Interviewer: The target is DUF433 domain-containing protein.

Target sequence: MVYQHIISTPGILGGKPCIKGTRISVELILETVANGASVADIVREFPQLSTDAVQEAVRYAINALRSERIIDVDIAA

Starting minibinder: QKSARELIDELVRQGIRVLRESGAGDQRLIPPMFRNVREDMLSEAPKIKNAAELKRRFVELLQAIFPPEAFRVLQRHFRAQ

This is the structural model for those sequences.
Amino acid sequence: MVYQHIISTPGILGGKPCIKGTRISVELILETVANGASVADIVREFPQLSTDAVQEAVRYAINALRSERIIDVDIAA
Amino acid sequence: QKSARELIDELVRQGIRVLRESGAGDQRLIPPMFRNVREDMLSEAPKIKNAAELKRRFVELLQAIFPPEAFRVLQRHFRAQ
Repeated sequence: MVYQHIISTPGILGGKPCIKGTRISVELILETVANGASVADIVREFPQLSTDAVQEAVRYAINALRSERIIDVDIAA
Repeated sequence: QKSARELIDELVRQGIRVLRESGAGDQRLIPPMFRNVREDMLSEAPKIKNAAELKRRFVELLQAIFPPEAFRVLQRHFRAQ
């Protein structure tokens, strides 16, 4: 999977995925959405971010969840 | 006396208070932004030799993430200390 806007860099947030050219993590973007911010709110407050970059961060997180299958070991029966 | 983690947490707490009191920035975004800065600082902390250098780096990381108006409020506070 090749992302246009996301990069992990040693020395920036311990290698966590960030928006290229920034120290803004994918996690930060998701947390602001969880707090009720729209994509437009985020782009307005962080003009270094494009709409495409914010949307790609969400897609990155979706793909991460898809790849990390959580097996429920408490299955009865 | 104080660990790097304790100093970082103190700086973060001050920054959140300052922006809340001034009204600068979007309040929904400020706590996540400081968590981002905190994690960045914690990852760099082993390379930082003393409290003065740690505070200087903290202010640099604030500039990297906060919009200019909010950063100016933060910068003014931390320079006054």

Designer: All structures and binding outcomes here are computer predictions, not measurements.

Interviewer: The first round is R28M+P32A+L61F+P67E. What do those binder residues touch?

Designer: Arg28 forms a salt bridge with the target's Asp41 and hydrogen bonds with its Asn35 and Gly36. Pro32 rests on target Glu31 and Thr32, Leu61 on Arg23, and Pro67 grazes Glu45. Predicted affinity falls sharply. Met28 loses those polar links and Glu67 brings acid near acid; either could contribute.

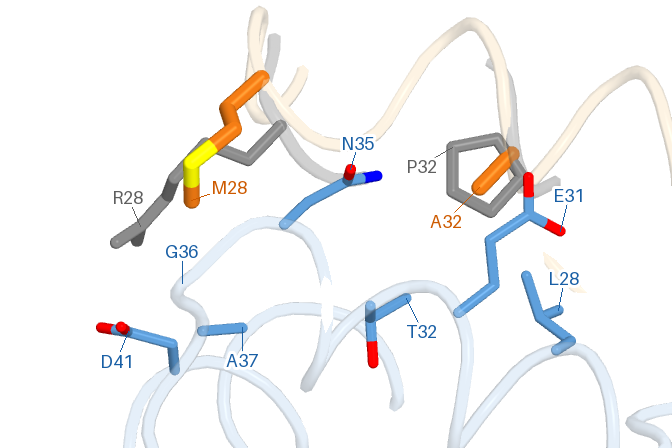
R28M and P32A near target Glu31, Asn35 and Asp41, with old side chains gray, new ones orange and target residues blue. Only one of the repeated predictions is pictured each time, with dashes for its possible hydrogen bonds; only those that persist from model to model count as bonds in the text.

Interviewer: What about I65F, in helix 3?

Designer: Ile65 lies against the target's Ile24 and Leu28. The edit is predicted to impair binding severely. Phe65 trades target Leu28 for Arg23, suggesting the ring is too bulky to sit where isoleucine does.

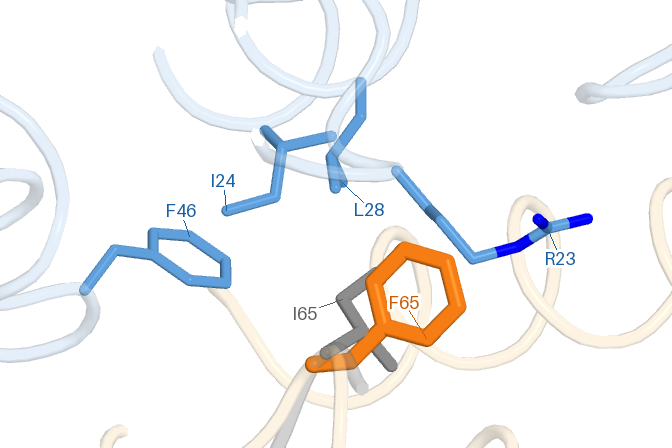
I65F beside target Arg23, Ile24 and Leu28.

Interviewer: And N36P+S43A, in helix 2?

Designer: Asn36 hydrogen bonds to the target's Ser25 and Arg23 backbone, while Ser43 skims its Leu13 and Gly14. Predicted affinity plunges, and no reliable pose emerges. Proline cannot supply those bonds and probably distorts the helix.

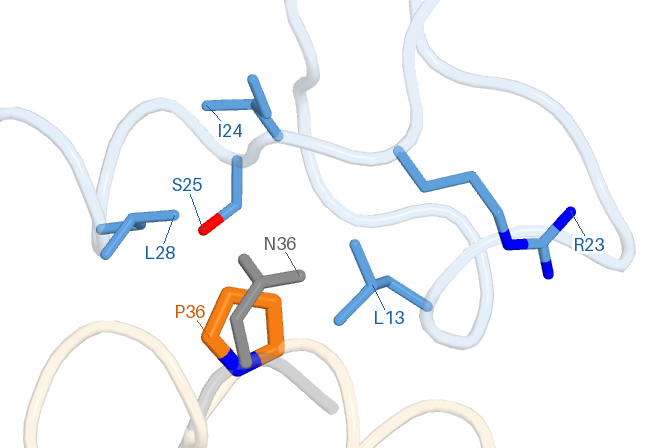
N36P overlaid on the earlier pose, near target Arg23 and Ser25.

Interviewer: How does L29F+M33Y+L61A+P67S fare?

Designer: Leu29 contacts target Thr32 and Glu45, Met33 meets Phe46, Leu61 meets Arg23, and Pro67 is peripheral. Predicted affinity drops steeply. Both new rings add contacts, but Ala61 and Ser67 make no lasting ones. Crowding or lost packing may be responsible.

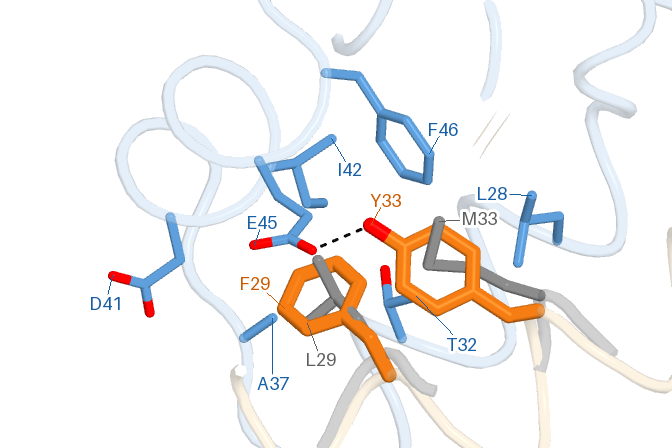
L29F and M33Y near target Thr32, Glu45 and Phe46.

Interviewer: What does P32R do alone?

Designer: Pro32 sits against the target's Glu31 and Thr32. Arginine is predicted to impair binding greatly, leaving the pose uncertain. Despite the nearby acid, there may be no room for a long side chain.

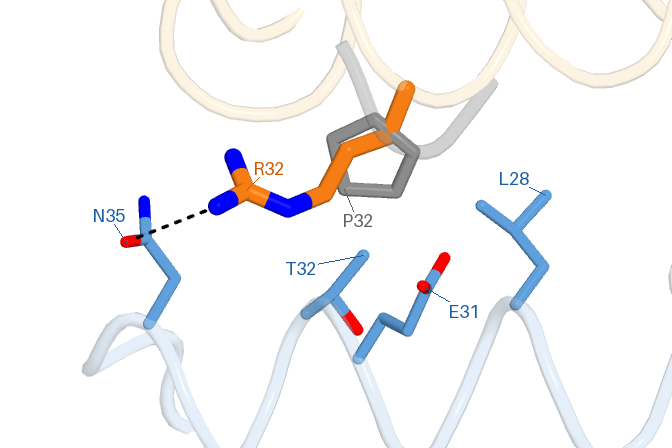
P32R near target Glu31 and Thr32.

Interviewer: Next comes D26G+L29F+I30Y+D40E.

Designer: Asp26 is near target Glu45, Leu29 touches Thr32 and Glu45, and Ile30 has no steady partner. Asp40 bonds to the target's Leu13 backbone and pairs with its Arg23. Predicted affinity falls a long way. Glu40 keeps the salt bridge but loses the backbone bond, so length may matter, though Phe29 is again a suspect.

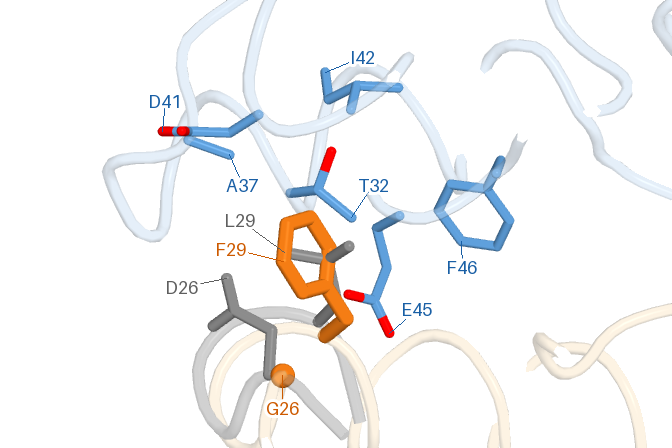
L29F and D26G near target Thr32, Asp41 and Glu45.

Interviewer: What about E39D?

Designer: Glu39, in helix 2, pairs with the target's Lys16 but lies near its Glu27. This edit is predicted to improve binding and enters the parent sequence. Asp39 has the same neighbors, so contacts don't explain the gain; perhaps the shorter acid balances attraction and repulsion better.

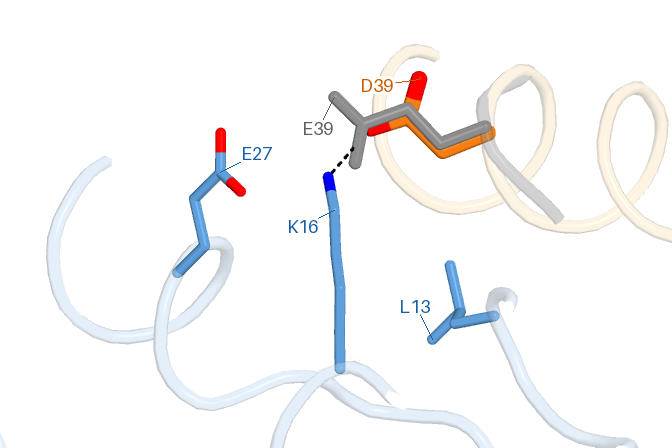
E39D near target Lys16 and Glu27.

Interviewer: And D26H+R28N+M33I+R57D?

Designer: Asp26 brushes target Glu45, Arg28 holds Asn35, Gly36 and Asp41, Met33 touches Phe46, and Arg57 is near Arg23. Predicted affinity falls. His26 gains a backbone bond and Ile33 reaches target Leu28, but Asn28 retains only its bond to Asn35, a loss that plausibly outweighs them.

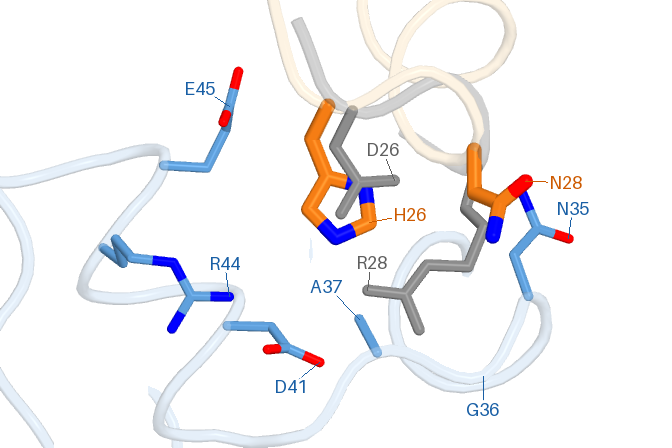
R28N and D26H near target Asn35, Asp41 and Glu45.

Interviewer: What happens with F34L+V59I+L61F+P67R?

Designer: Phe34 and Val59 make no steady target contact. Leu61 leans on target Arg23, and Pro67, in a loop, grazes Glu45. Predicted affinity rises, so all four carry forward. Arg67 forms a salt bridge with target Glu45, a possible explanation, although no edit is isolated.

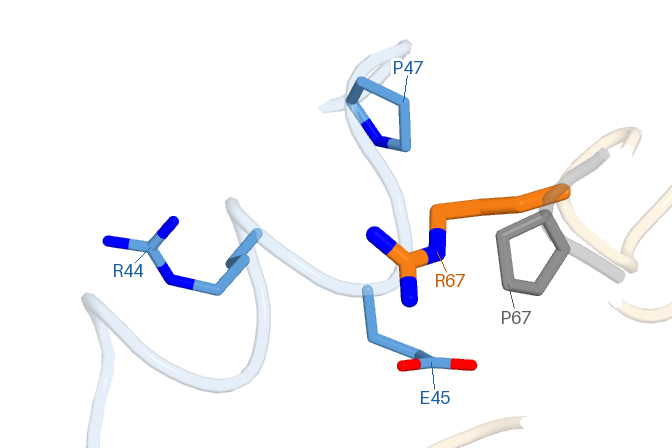
P67R near target Glu45 and Pro47.

Interviewer: Then M33Y+D40V?

Designer: Met33 now touches target Glu45 and Phe46, while Asp40 holds Leu13 and Arg23. The pair is predicted to impair binding badly. Tyr33 shifts toward target Leu28 and Thr32. Val40 keeps nonpolar contact but loses both the hydrogen bond and the salt bridge, which probably hurts.

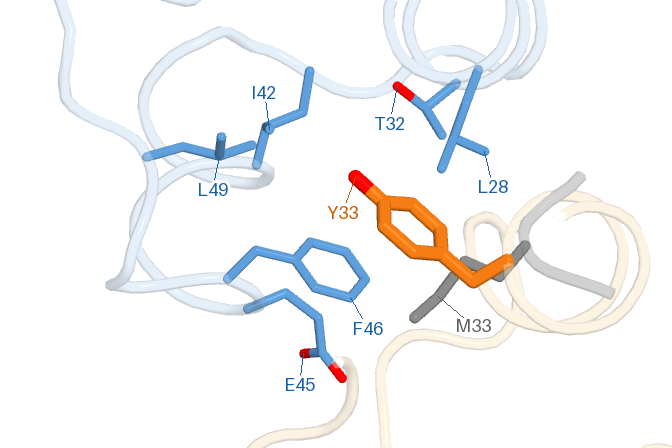
M33Y near target Leu28, Thr32 and Phe46.

Interviewer: How about I65V+R72E?

Designer: Ile65 now rests on the target's Arg23, and Arg72, in helix 4, has no steady partner. Predicted affinity goes up, and both join the parent sequence. Val65 touches the target only lightly, while the binder's Ala64 gains a backbone bond to target Gln48. A smaller residue may let helix 3 settle, though Glu72 could help indirectly.

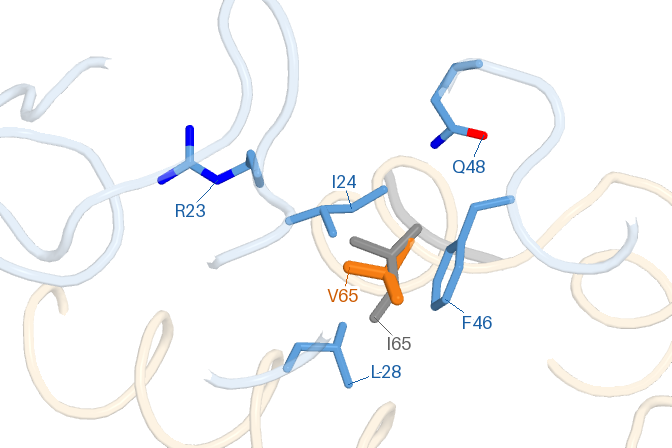
I65V near target Arg23, Leu28 and Gln48.

Interviewer: What follows from M33V+A64W?

Designer: Met33 contacts target Glu45 and Phe46; Ala64 meets Arg23 and Gln48. Predicted affinity falls heavily. Val33 exchanges target Glu45 for Leu28, and Trp64 loses the Gln48 bond, perhaps because its bulk displaces the helix.

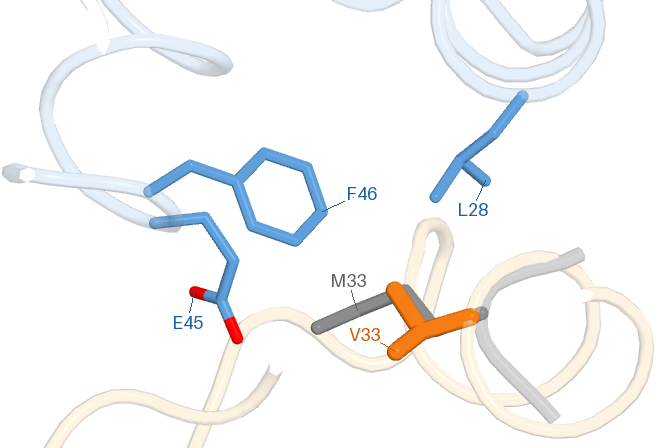
M33V near target Leu28, Glu45 and Phe46.

Interviewer: And L29V+R35Q?

Designer: Leu29 lies on target Thr32, Ala37 and Glu45, and Arg35 pairs with Glu31. Together they are predicted to impair binding markedly. Val29 swaps target Ala37 for Phe46, while neutral Gln35 finds no stable partner. The missing charge pair is a likely cost.

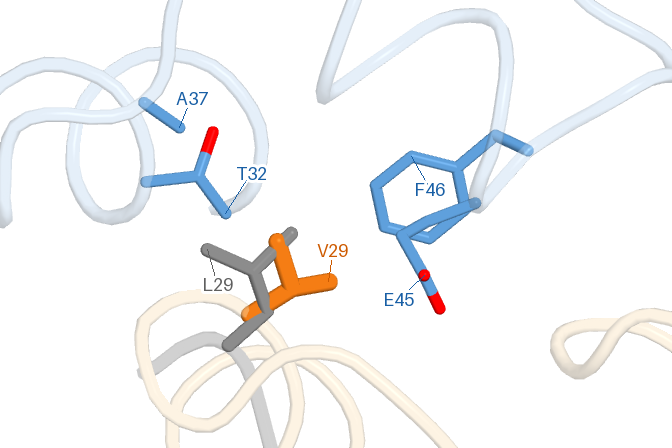
L29V near target Thr32, Ala37 and Phe46.

Interviewer: What about R35A+N36D?

Designer: Arg35 pairs with target Glu31, and Asn36 bonds to Arg23 and Ser25. Predicted affinity collapses, with no dependable pose. Alanine removes the positive charge, and aspartate lacks the amide that can donate hydrogen bonds to backbone oxygens; both may matter.

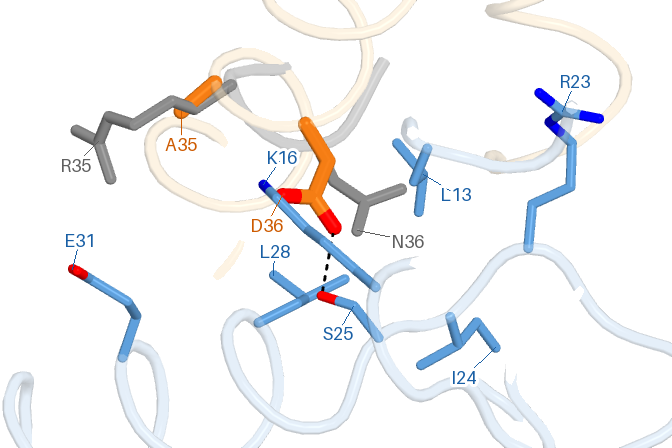
N36D and R35A near target Arg23, Ser25 and Glu31.

Interviewer: Now D26E+F61L.

Designer: Asp26 makes a backbone bond to target Glu45, and Phe61 lies on Arg23. Predicted affinity is essentially unchanged, so the parent sequence stays. Glu26 loses that bond, Leu61 keeps its contact, and the binder's Glu44 regains a salt bridge with target Arg23. Both positions appear tolerant, unless the effects cancel.

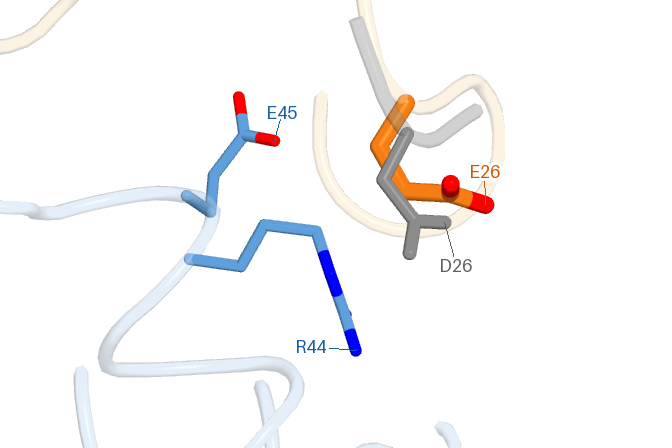
D26E near target Arg44 and Glu45.

Interviewer: How does R28D+D40S+E44M+R67L do?

Designer: Arg28 pairs with target Asp41, and Asp40 with Arg23. The binder's Glu44 brushes target Gly11, and its Arg67 touches Pro47. Predicted affinity tumbles, and the binder cannot be placed reliably. Removing both salt bridges and putting an acid near target Asp41 would plausibly explain this.

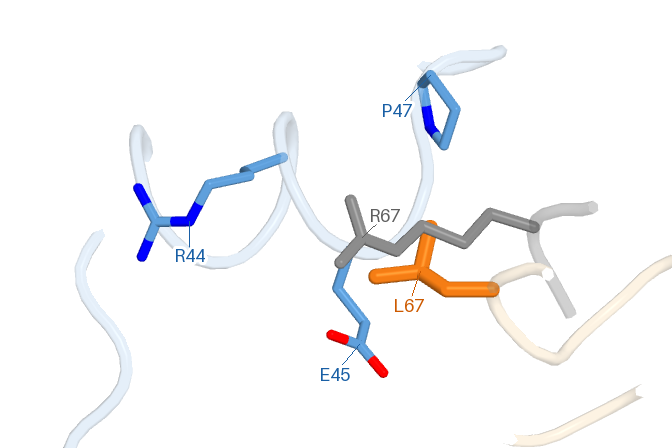
R67L near target Glu45 and Pro47.

Interviewer: And R28Y+P32W+S43H+R67K?

Designer: Arg28 holds target Asn35, Gly36 and Asp41, Pro32 meets Glu31, Ser43 bonds to the Gly14 backbone, and Arg67 touches Pro47. The set is predicted to impair binding strongly. Lys67 pairs with target Glu45, but Tyr28 keeps only Asn35, His43 loses its hydrogen bond, and Trp32 may crowd the interface.

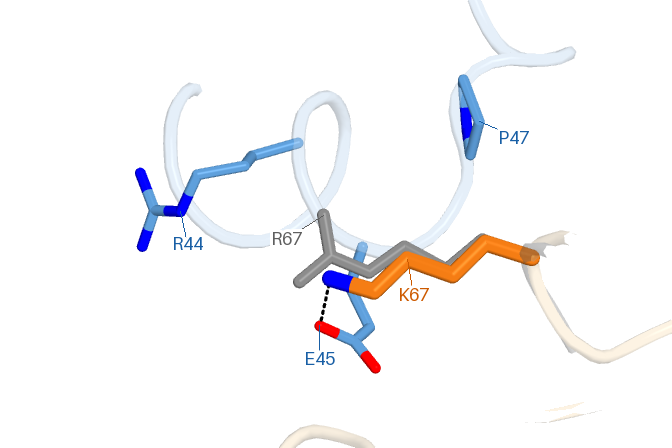
R67K near target Glu45 and Pro47.

Interviewer: What about L29M+R35N+D40A+F61I?

Designer: Leu29 contacts target Thr32, Ala37 and Glu45, Arg35 pairs with Glu31, Asp40 holds Leu13 and Arg23, and Phe61 rests on Arg23. Predicted affinity ends far lower. Met29 and Ile61 still pack against the target, but Asn35 and Ala40 in the binder each give up a salt bridge, the likelier cause.

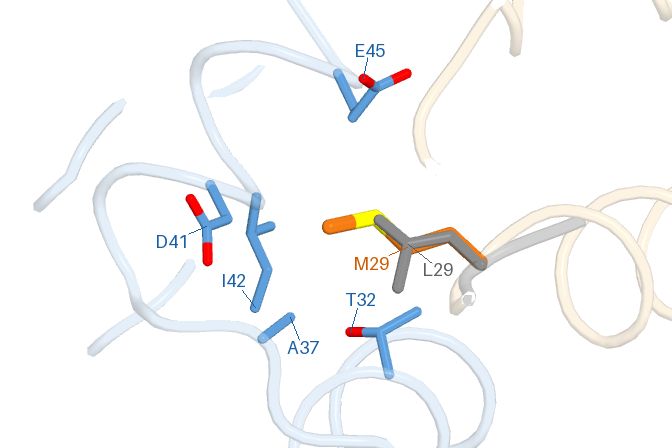
L29M near target Thr32, Asp41 and Ile42.

Interviewer: Which design comes out best?

Designer: The one carrying F34L+E39D+V59I+L61F+I65V+P67R+R72E. Its predicted affinity is far above the starting design's, and its interface is modelled with confidence.

Final sequence: QKSARELIDELVRQGIRVLRESGAGDQRLIPPMLRNVRDDMLSEAPKIKNAAELKRRFIEFLQAVFRPEAFEVLQRHFRAQ

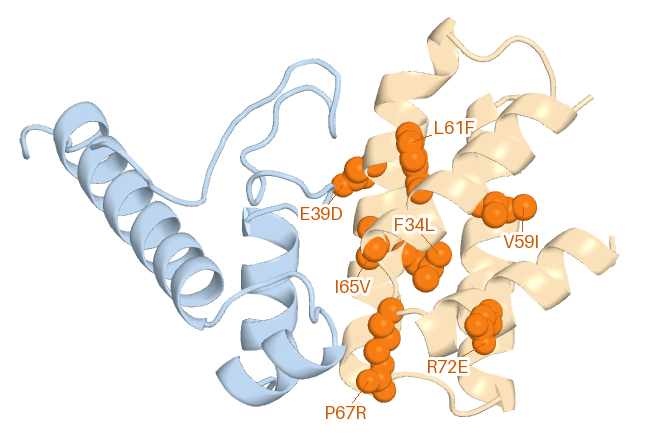
The final complex, with target pale blue, binder pale orange and changed side chains as orange spheres.

Interviewer: What does this target want from a binder?

Designer: The predictions favor matched charges along helix 2: Arg28 for the target's Asp41, Arg35 for its Glu31, Asp39 for its Lys16 and Asp40 for its Arg23. They also favor the binder's Asn36, Asp40 and Ser43 as hydrogen-bond partners for the target's loop backbone.

Among these, the binder's Leu29 and Met33 supply moderately sized hydrophobic packing, with compact Pro32 alongside. In helix 3, small Ala64 and Val65 are preferred, while position 61 seems to accept leucine or phenylalanine. Arginine at 67 may help, though its salt bridge does not persist in the final model.

The predictions argue against bulky residues at 32 and 65 and, less certainly because edits came together, against aromatic rings at 29, 33 and 64, replacing Asn36, or removing the paired charges. Extra contacts alone do not ensure better predicted binding.